# Designing a minibinder for a DUF1569 domain-containing protein

The target is a DUF1569 domain-containing protein from Bacteroidota.

Target sequence: MENKLAFLKDQFVPLLQQIPSDTLPHWGKMTLQQMAEHFSDYVRIASGKTIVRELVTPADQLPRAQAFLQSDKPFKENTPNPLMPEVPAPVRHRTIGAAFAELQEELDDFVHRFEANPHLLTLNPFFGELNYQMNVQLLYKHAVHHLRQFGVTVA

Starting binder: MTLEEQIEWYIARLDKFSYEQMFTAVMPLLYFRSQVEKAGGDEKLEGLVEKMRRKIKEVLRRR

A model of the two together, with the target as the first chain:
Amino acid sequence: MENKLAFLKDQFVPLLQQIPSDTLPHWGKMTLQQMAEHFSDYVRIASGKTIVRELVTPADQLPRAQAFLQSDKPFKENTPNPLMPEVPAPVRHRTIGAAFAELQEELDDFVHRFEANPHLLTLNPFFGELNYQMNVQLLYKHAVHHLRQFGVTVA
Amino acid sequence: MTLEEQIEWYIARLDKFSYEQMFTAVMPLLYFRSQVEKAGGDEKLEGLVEKMRRKIKEVLRRR
Repeated sequence: MENKLAFLKDQFVPLLQQIPSDTLPHWGKMTLQQMAEHFSDYVRIASGKTIVRELVTPADQLPRAQAFLQSDKPFKENTPNPLMPEVPAPVRHRTIGAAFAELQEELDDFVHRFEANPHLLTLNPFFGELNYQMNVQLLYKHAVHHLRQFGVTVA
Repeated sequence: MTLEEQIEWYIARLDKFSYEQMFTAVMPLLYFRSQVEKAGGDEKLEGLVEKMRRKIKEVLRRR
């Protein structure tokens, strides 16, 4: 956990800032700014700032979902159908710099909320109630996935 | 694409998602629910969001 947490808090946004803003993704349709804002949405769910009101995954499927979360398996590429492509959510910020600043702030808030209450559980609509370690694992998988999407490999 | 068209895109394709791809549909579901609420809770759009939610659950139970 400590290495993944340090990566998220101290290394992820600086790595994103080094990627040219017009870099095309290797898969999917997100711009780099759209991805950064998408990631901030995930962080707000993990920190509990966005309150998820229901679990979409059936209760008997949760052990399988959590086993995937704990495994080495990466998230699969999100390749849209060319005839009816997935449309990424529109950006919220005028500049990519503002989007990166939001993402860093959300990551800092995530860490602060869990350090202030180490027993906090936050509901994820797919993975269920997650503690600090499980939220860090989930966010780390997302970070590695999206860095790879933009041509950055994390060892 | 309109909000309606985006929701219908997912509904039409969820049967073809692998188990690992299913969580990629959960975030769009939350986004769509939020957008429908901002639009004043249009009954047609609320019905489509609920149809998408049921489809996600149905596909997950088959996997």

Every structure and outcome here is a computed prediction, with no affinity measurement behind it.

## Helix 2 and its flanking contacts

Binder Tyr19 rests against target Arg64 and Ala65 and hydrogen-bonds to the Ala65 backbone, while binder Met22 grazes target Phe126. How does Tyr19Ile + Met22Ile compare with the starting design, our initial reference?

Result: The mutant ranks worse and is dropped. It cannot be placed reliably on the target, and neither mutation can be blamed alone.

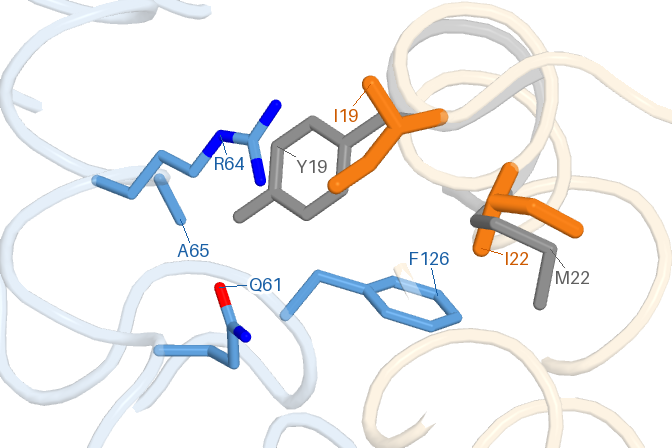
Tyr19Ile + Met22Ile, with old side chains in gray, new ones in orange, and target Gln61, Arg64, Ala65 and Phe126 in blue. In every panel, a dashed line is a polar contact in that particular model; only those that persist from model to model count as bonds in the text.

Binder Glu20 touches target Phe68, and binder Met27 lies against target Tyr42 and Ile45. What follows from Glu20Asp + Met27Ile?

Result: The pair is expected to hurt binding, so the reference stays. No dependable complex emerges; the shorter side chains may fail to reach their partners.

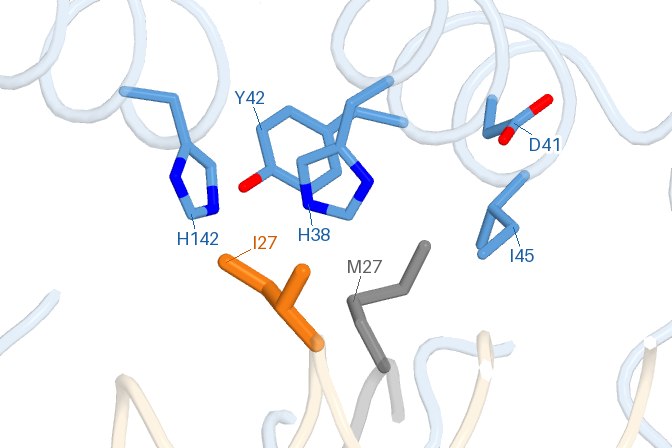
Met27Ile near target Tyr42, Ile45 and His142.

Binder Gln6, on helix 1, only brushes target Val87, while binder Tyr19 meets target Arg64 and Ala65. How does Gln6Glu + Tyr19Asn fare?

Result: It ranks worse and is set aside, its placement uncertain. Losing the aromatic ring is a plausible cause, though the added charge could also matter.

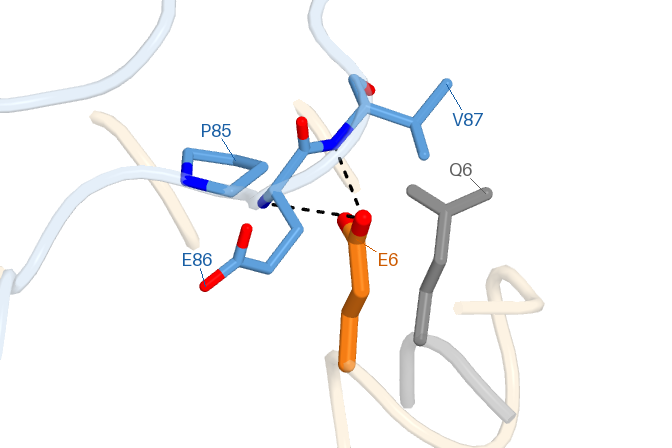
Gln6Glu beside target Pro85, Glu86 and Val87.

The binder's terminal Arg63 hydrogen-bonds through its backbone to target Arg64. What does reversing its charge with Arg63Asp do?

Result: The ranking is about the same, and the reference stays. Asp63 forms a salt bridge with target Arg64, and binder Tyr19 and Met22 gain contacts with target Gln61 and Phe126, respectively. An ion pair at a chain end may be too mobile to add much.

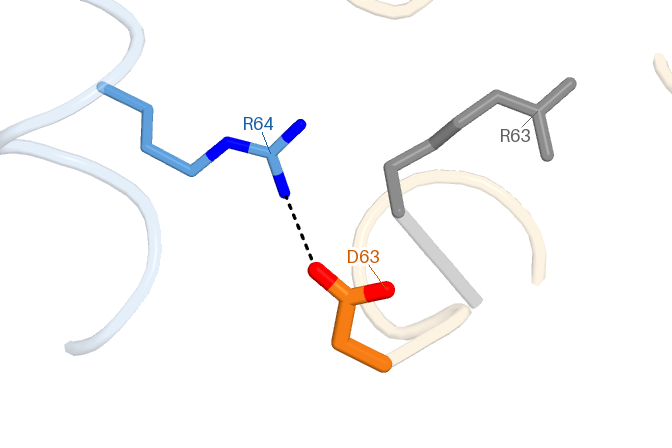
Arg63Asp beside target Arg64, with the old binder laid onto the new pose.

Binder Arg33 on helix 2 and Arg53 on helix 3 both form salt bridges with target Glu54. What happens with Arg33Leu + Arg53Ala?

Result: These mutations are predicted to impair binding and are not kept. The model finds no trustworthy arrangement, perhaps because neither replacement can pair with the target's negative charge.

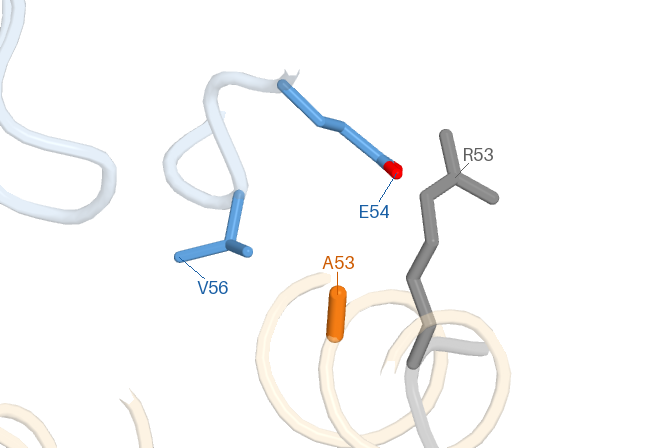
Arg53Ala near target Glu54 and Val56.

Binder Glu20 leans on target Phe68. How does a large aromatic side chain, Glu20Trp, perform here?

Result: It ranks about level and is not adopted. Trp20 still meets Phe68, but binder Phe23 trades that residue for target Tyr42, and binder Gln21 and Arg53 lose target Lys76 and Glu54, respectively. Any benefit from the ring may be offset by these shifts.

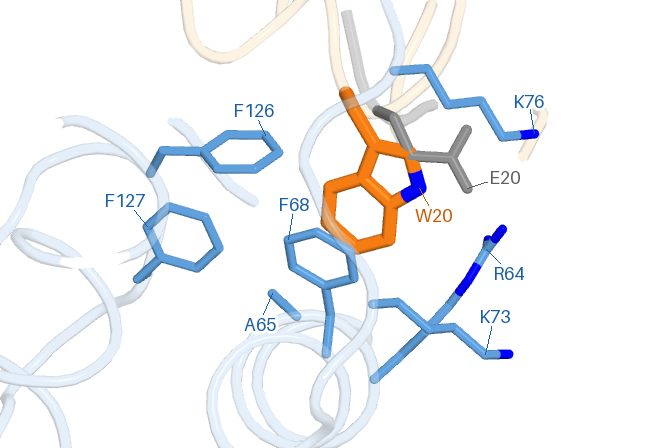
Glu20Trp among target Phe68, Lys76, Phe126 and Phe127.

Binder Tyr19 contacts target Arg64 and Ala65, and binder Leu29 sits against target Val56. What is the effect of Tyr19Arg + Leu29Gln?

Result: The reference holds, as this mutant ranks worse and has no convincing bound structure. Repulsion from target Arg64 or lost nonpolar contact with Val56 could be responsible.

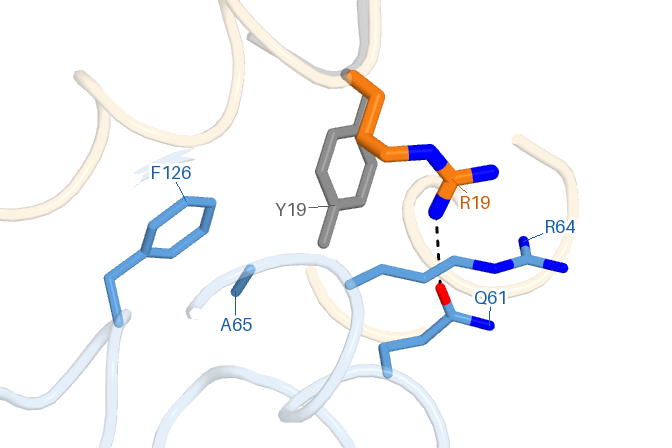
Tyr19Arg near target Gln61, Arg64, Ala65 and Phe126.

## Beside the target's loop prolines

On helix 3, binder Leu60 nestles among target Thr57, Pro58 and Phe126. How does Leu60His rank?

Result: Worse, so leucine stays. The new contacts cannot be read reliably, but a flat, polar imidazole probably suits this largely nonpolar patch less well.

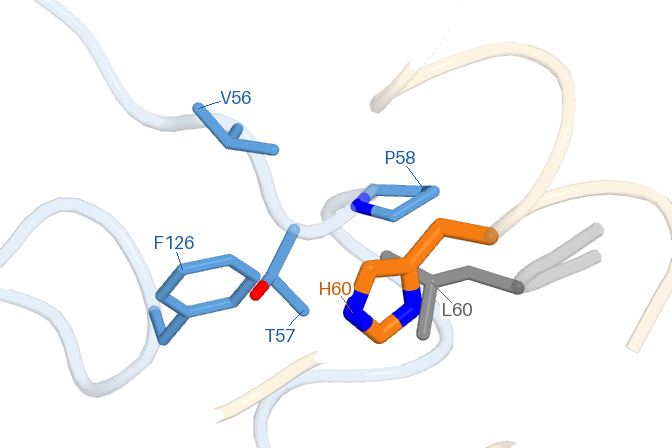
Leu60His among target Val56, Thr57, Pro58 and Phe126.

Binder Tyr31, on helix 2, covers target Ala89. What comes of enlarging its ring with Tyr31Trp?

Result: Predicted binding is essentially unchanged, and tyrosine is retained. Trp31 also covers Ala89, while binder Trp9 loses target Pro85. The extra surface appears to find no new partner.

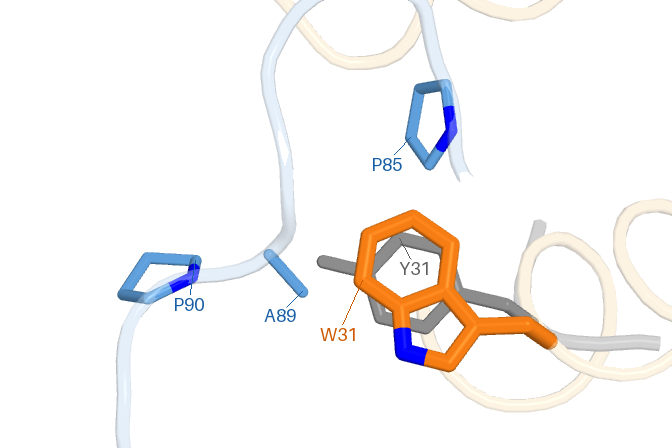
Tyr31Trp beside target Pro85, Ala89 and Pro90.

## Around target Phe126

Binder Tyr19 lies on target Arg64 and Ala65, with a hydrogen bond to the latter's backbone. What happens when Tyr19Phe removes its hydroxyl?

Result: The mutation is expected to help, and this mutant becomes the reference. Phe19 contacts target Gln61, Arg64, Ala65 and Phe126, while binder Phe23 gains target His142 and leaves Phe68. The plain ring seems to settle more snugly, outweighing the lost hydrogen bond.

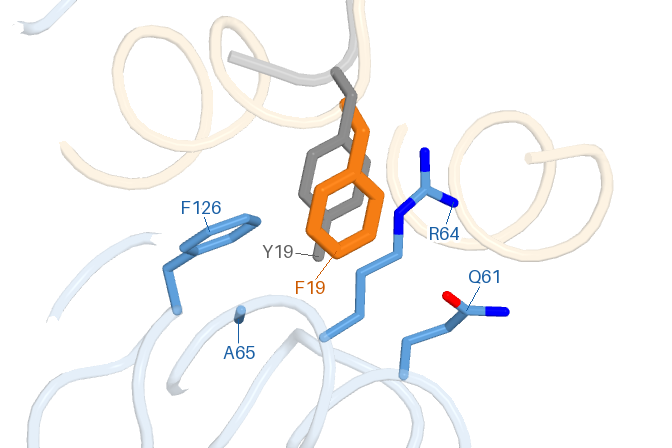
Tyr19Phe among target Gln61, Arg64, Ala65 and Phe126.

Binder Phe19 now sits among target Gln61, Arg64, Ala65 and Phe126, and binder Leu29 just skims target Val56. How does Phe19His + Leu29Phe compare?

Result: It ranks far worse and is discarded, with no well-defined complex. Histidine may be too polar for this site, or the added bulk at position 29 may interfere.

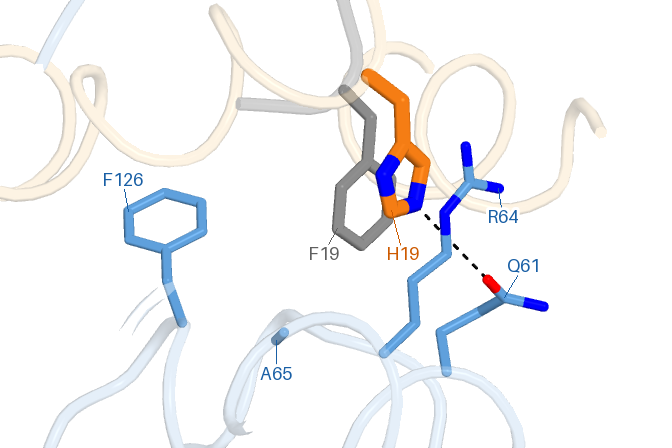
Phe19His near target Gln61, Arg64, Ala65 and Phe126.

Binder Phe23 is surrounded by target Phe75, Phe126, Phe127 and His142, and the backbone of binder Arg63 bonds to target Arg64. What does Phe23Tyr + Arg63Met do?

Result: The pair is predicted to improve binding, and both mutations enter the reference. Tyr23 keeps those neighbors, reaches target Leu138 and hydrogen-bonds to His142. Met63 preserves the backbone bond, and binder Leu60 gains one to target Gln61. A hydroxyl with a ready partner is an attractive explanation, but neither mutation is tested alone.

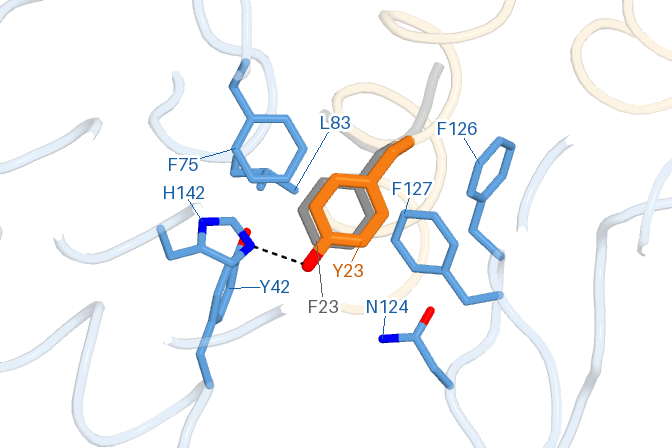
Phe23Tyr among target Phe75, Phe126, Phe127 and His142.

Binder Val26 fits against target Val56, Pro125 and Phe126. What does the extra carbon of Val26Leu bring?

Result: A worse ranking, so valine remains. Leu26 has the same partners, but binder Met22 loses target Phe126 and binder Leu30 loses target Pro125. The longer side chain may wedge the helix away from this loop.

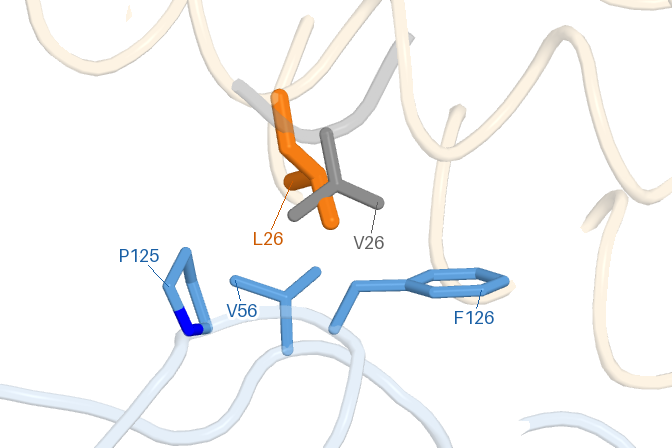
Val26Leu against target Val56, Pro125 and Phe126.

Binder Phe19 spans target Gln61, Arg64, Ala65 and Phe126, while binder Tyr23 sits among the target's phenylalanines and bonds to its His142. How does Phe19Tyr + Tyr23Met fare?

Result: This combination is expected to hurt and is not kept. Tyr19 retains only Arg64 and Phe126. Met23 touches target Phe68, Phe126 and Phe127 but gives up Phe75, Leu138 and His142. A looser fit at either position could explain the decline.

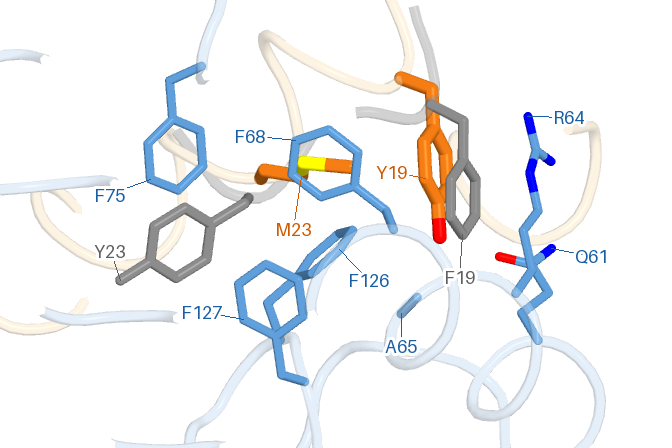
Phe19Tyr + Tyr23Met near target Arg64, Phe68, Phe75, Phe126 and Phe127.

From the same reference, with binder Phe19 by target Ala65 and binder Tyr23 bonded to target His142, Phe19Tyr + Tyr23Phe moves the hydroxyl between rings. What is the outcome?

Result: The mutant ranks worse, leaving the reference unchanged. Tyr19 regains the Ala65 hydrogen bond but loses target Gln61. Phe23 touches His142 without bonding to it, and binder Arg33 loses its salt bridge to target Glu54. With composition unchanged, the hydroxyl's location appears to matter.

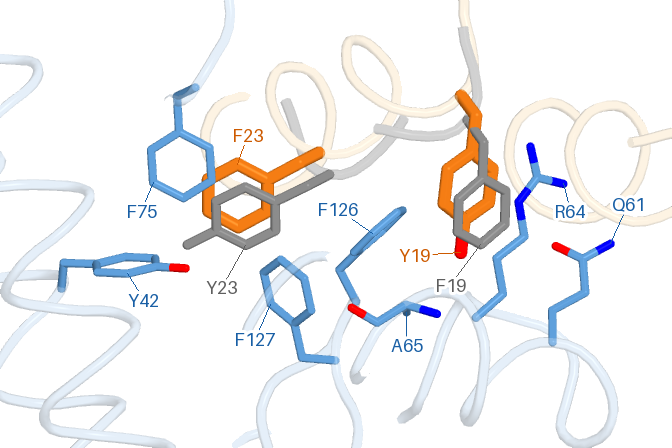
Phe19Tyr + Tyr23Phe near target Tyr42, Ala65, Phe75 and Phe126.

Binder Phe19 contacts target Gln61, Arg64, Ala65 and Phe126, and binder Arg61 on helix 3 rests on target Pro58. What about Phe19Lys + Arg61Asn?

Result: It is predicted to impair binding greatly and is dropped. No reliable geometry is available, but exchanging a ring for a positive charge beside target Arg64 is a likely cost, and Asn61 may contribute.

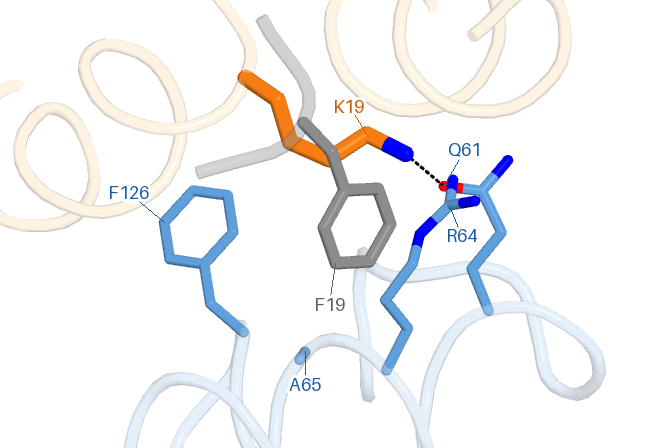
Phe19Lys near target Gln61, Arg64, Ala65 and Phe126.

## Facing the target's Pro82 loop

Binder Pro28, within helix 2, makes only glancing contact with target Pro82. How does Pro28Thr rank?

Result: Far better, and it becomes the reference. Thr28 itself has no persistent target contact. Elsewhere, binder Phe17 gains target Met84, and binder Glu20 gains target Phe75 and a hydrogen bond to the Lys76 backbone. Binder Met22 and Tyr23 lose target Phe126 and Leu138, respectively. The effect is probably indirect: proline lacks the backbone NH used in helical hydrogen bonding, so replacing it may let the helix sit differently.

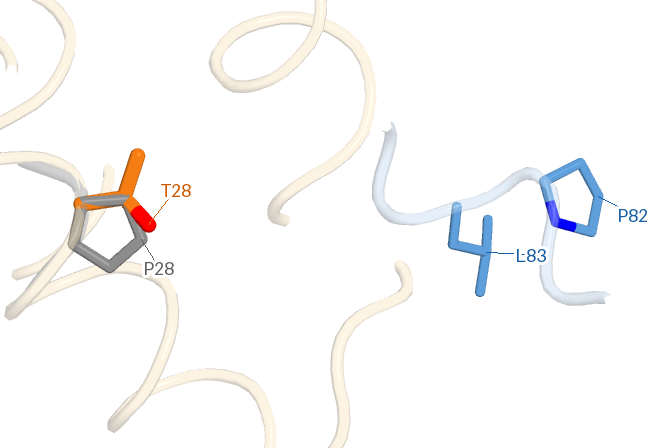
Pro28Thr near target Pro82 and Leu83.

## The whole interface

The best design carries Tyr19Phe + Phe23Tyr + Pro28Thr + Arg63Met and ranks far better than the start, with a confidently predicted interface.

Final binder: MTLEEQIEWYIARLDKFSFEQMYTAVMTLLYFRSQVEKAGGDEKLEGLVEKMRRKIKEVLRRM

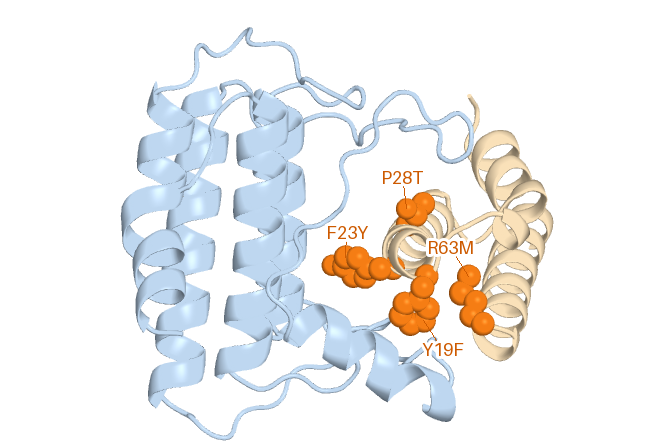
The final complex, with the target in pale blue, the binder in pale orange and side chains that differ from the start as orange spheres.

The predictions favor an interface centered on binder helix 2. Position 19 does best with phenylalanine, lying between the target's Gln61–Ala65 helical stretch and Phe126. Tyrosine ranks lower there, as does every mutant carrying isoleucine, asparagine, histidine, arginine or lysine, although each of those five comes with a second mutation. At position 23, paired mutations point to tyrosine, which joins the target's aromatic cluster and hydrogen-bonds to its His142. At position 28, threonine is strongly preferred to proline, probably for the helix's shape.

Around this center, the predictions favor compact valine at binder position 26 and nonpolar leucine at 60, both against target Phe126, along with binder Arg33 and Arg53 facing target Glu54. They argue against leucine at 26, histidine at 60 and removing both arginines together. Tryptophan at binder position 20 or 31, or an added salt bridge at 63, brings no predicted gain.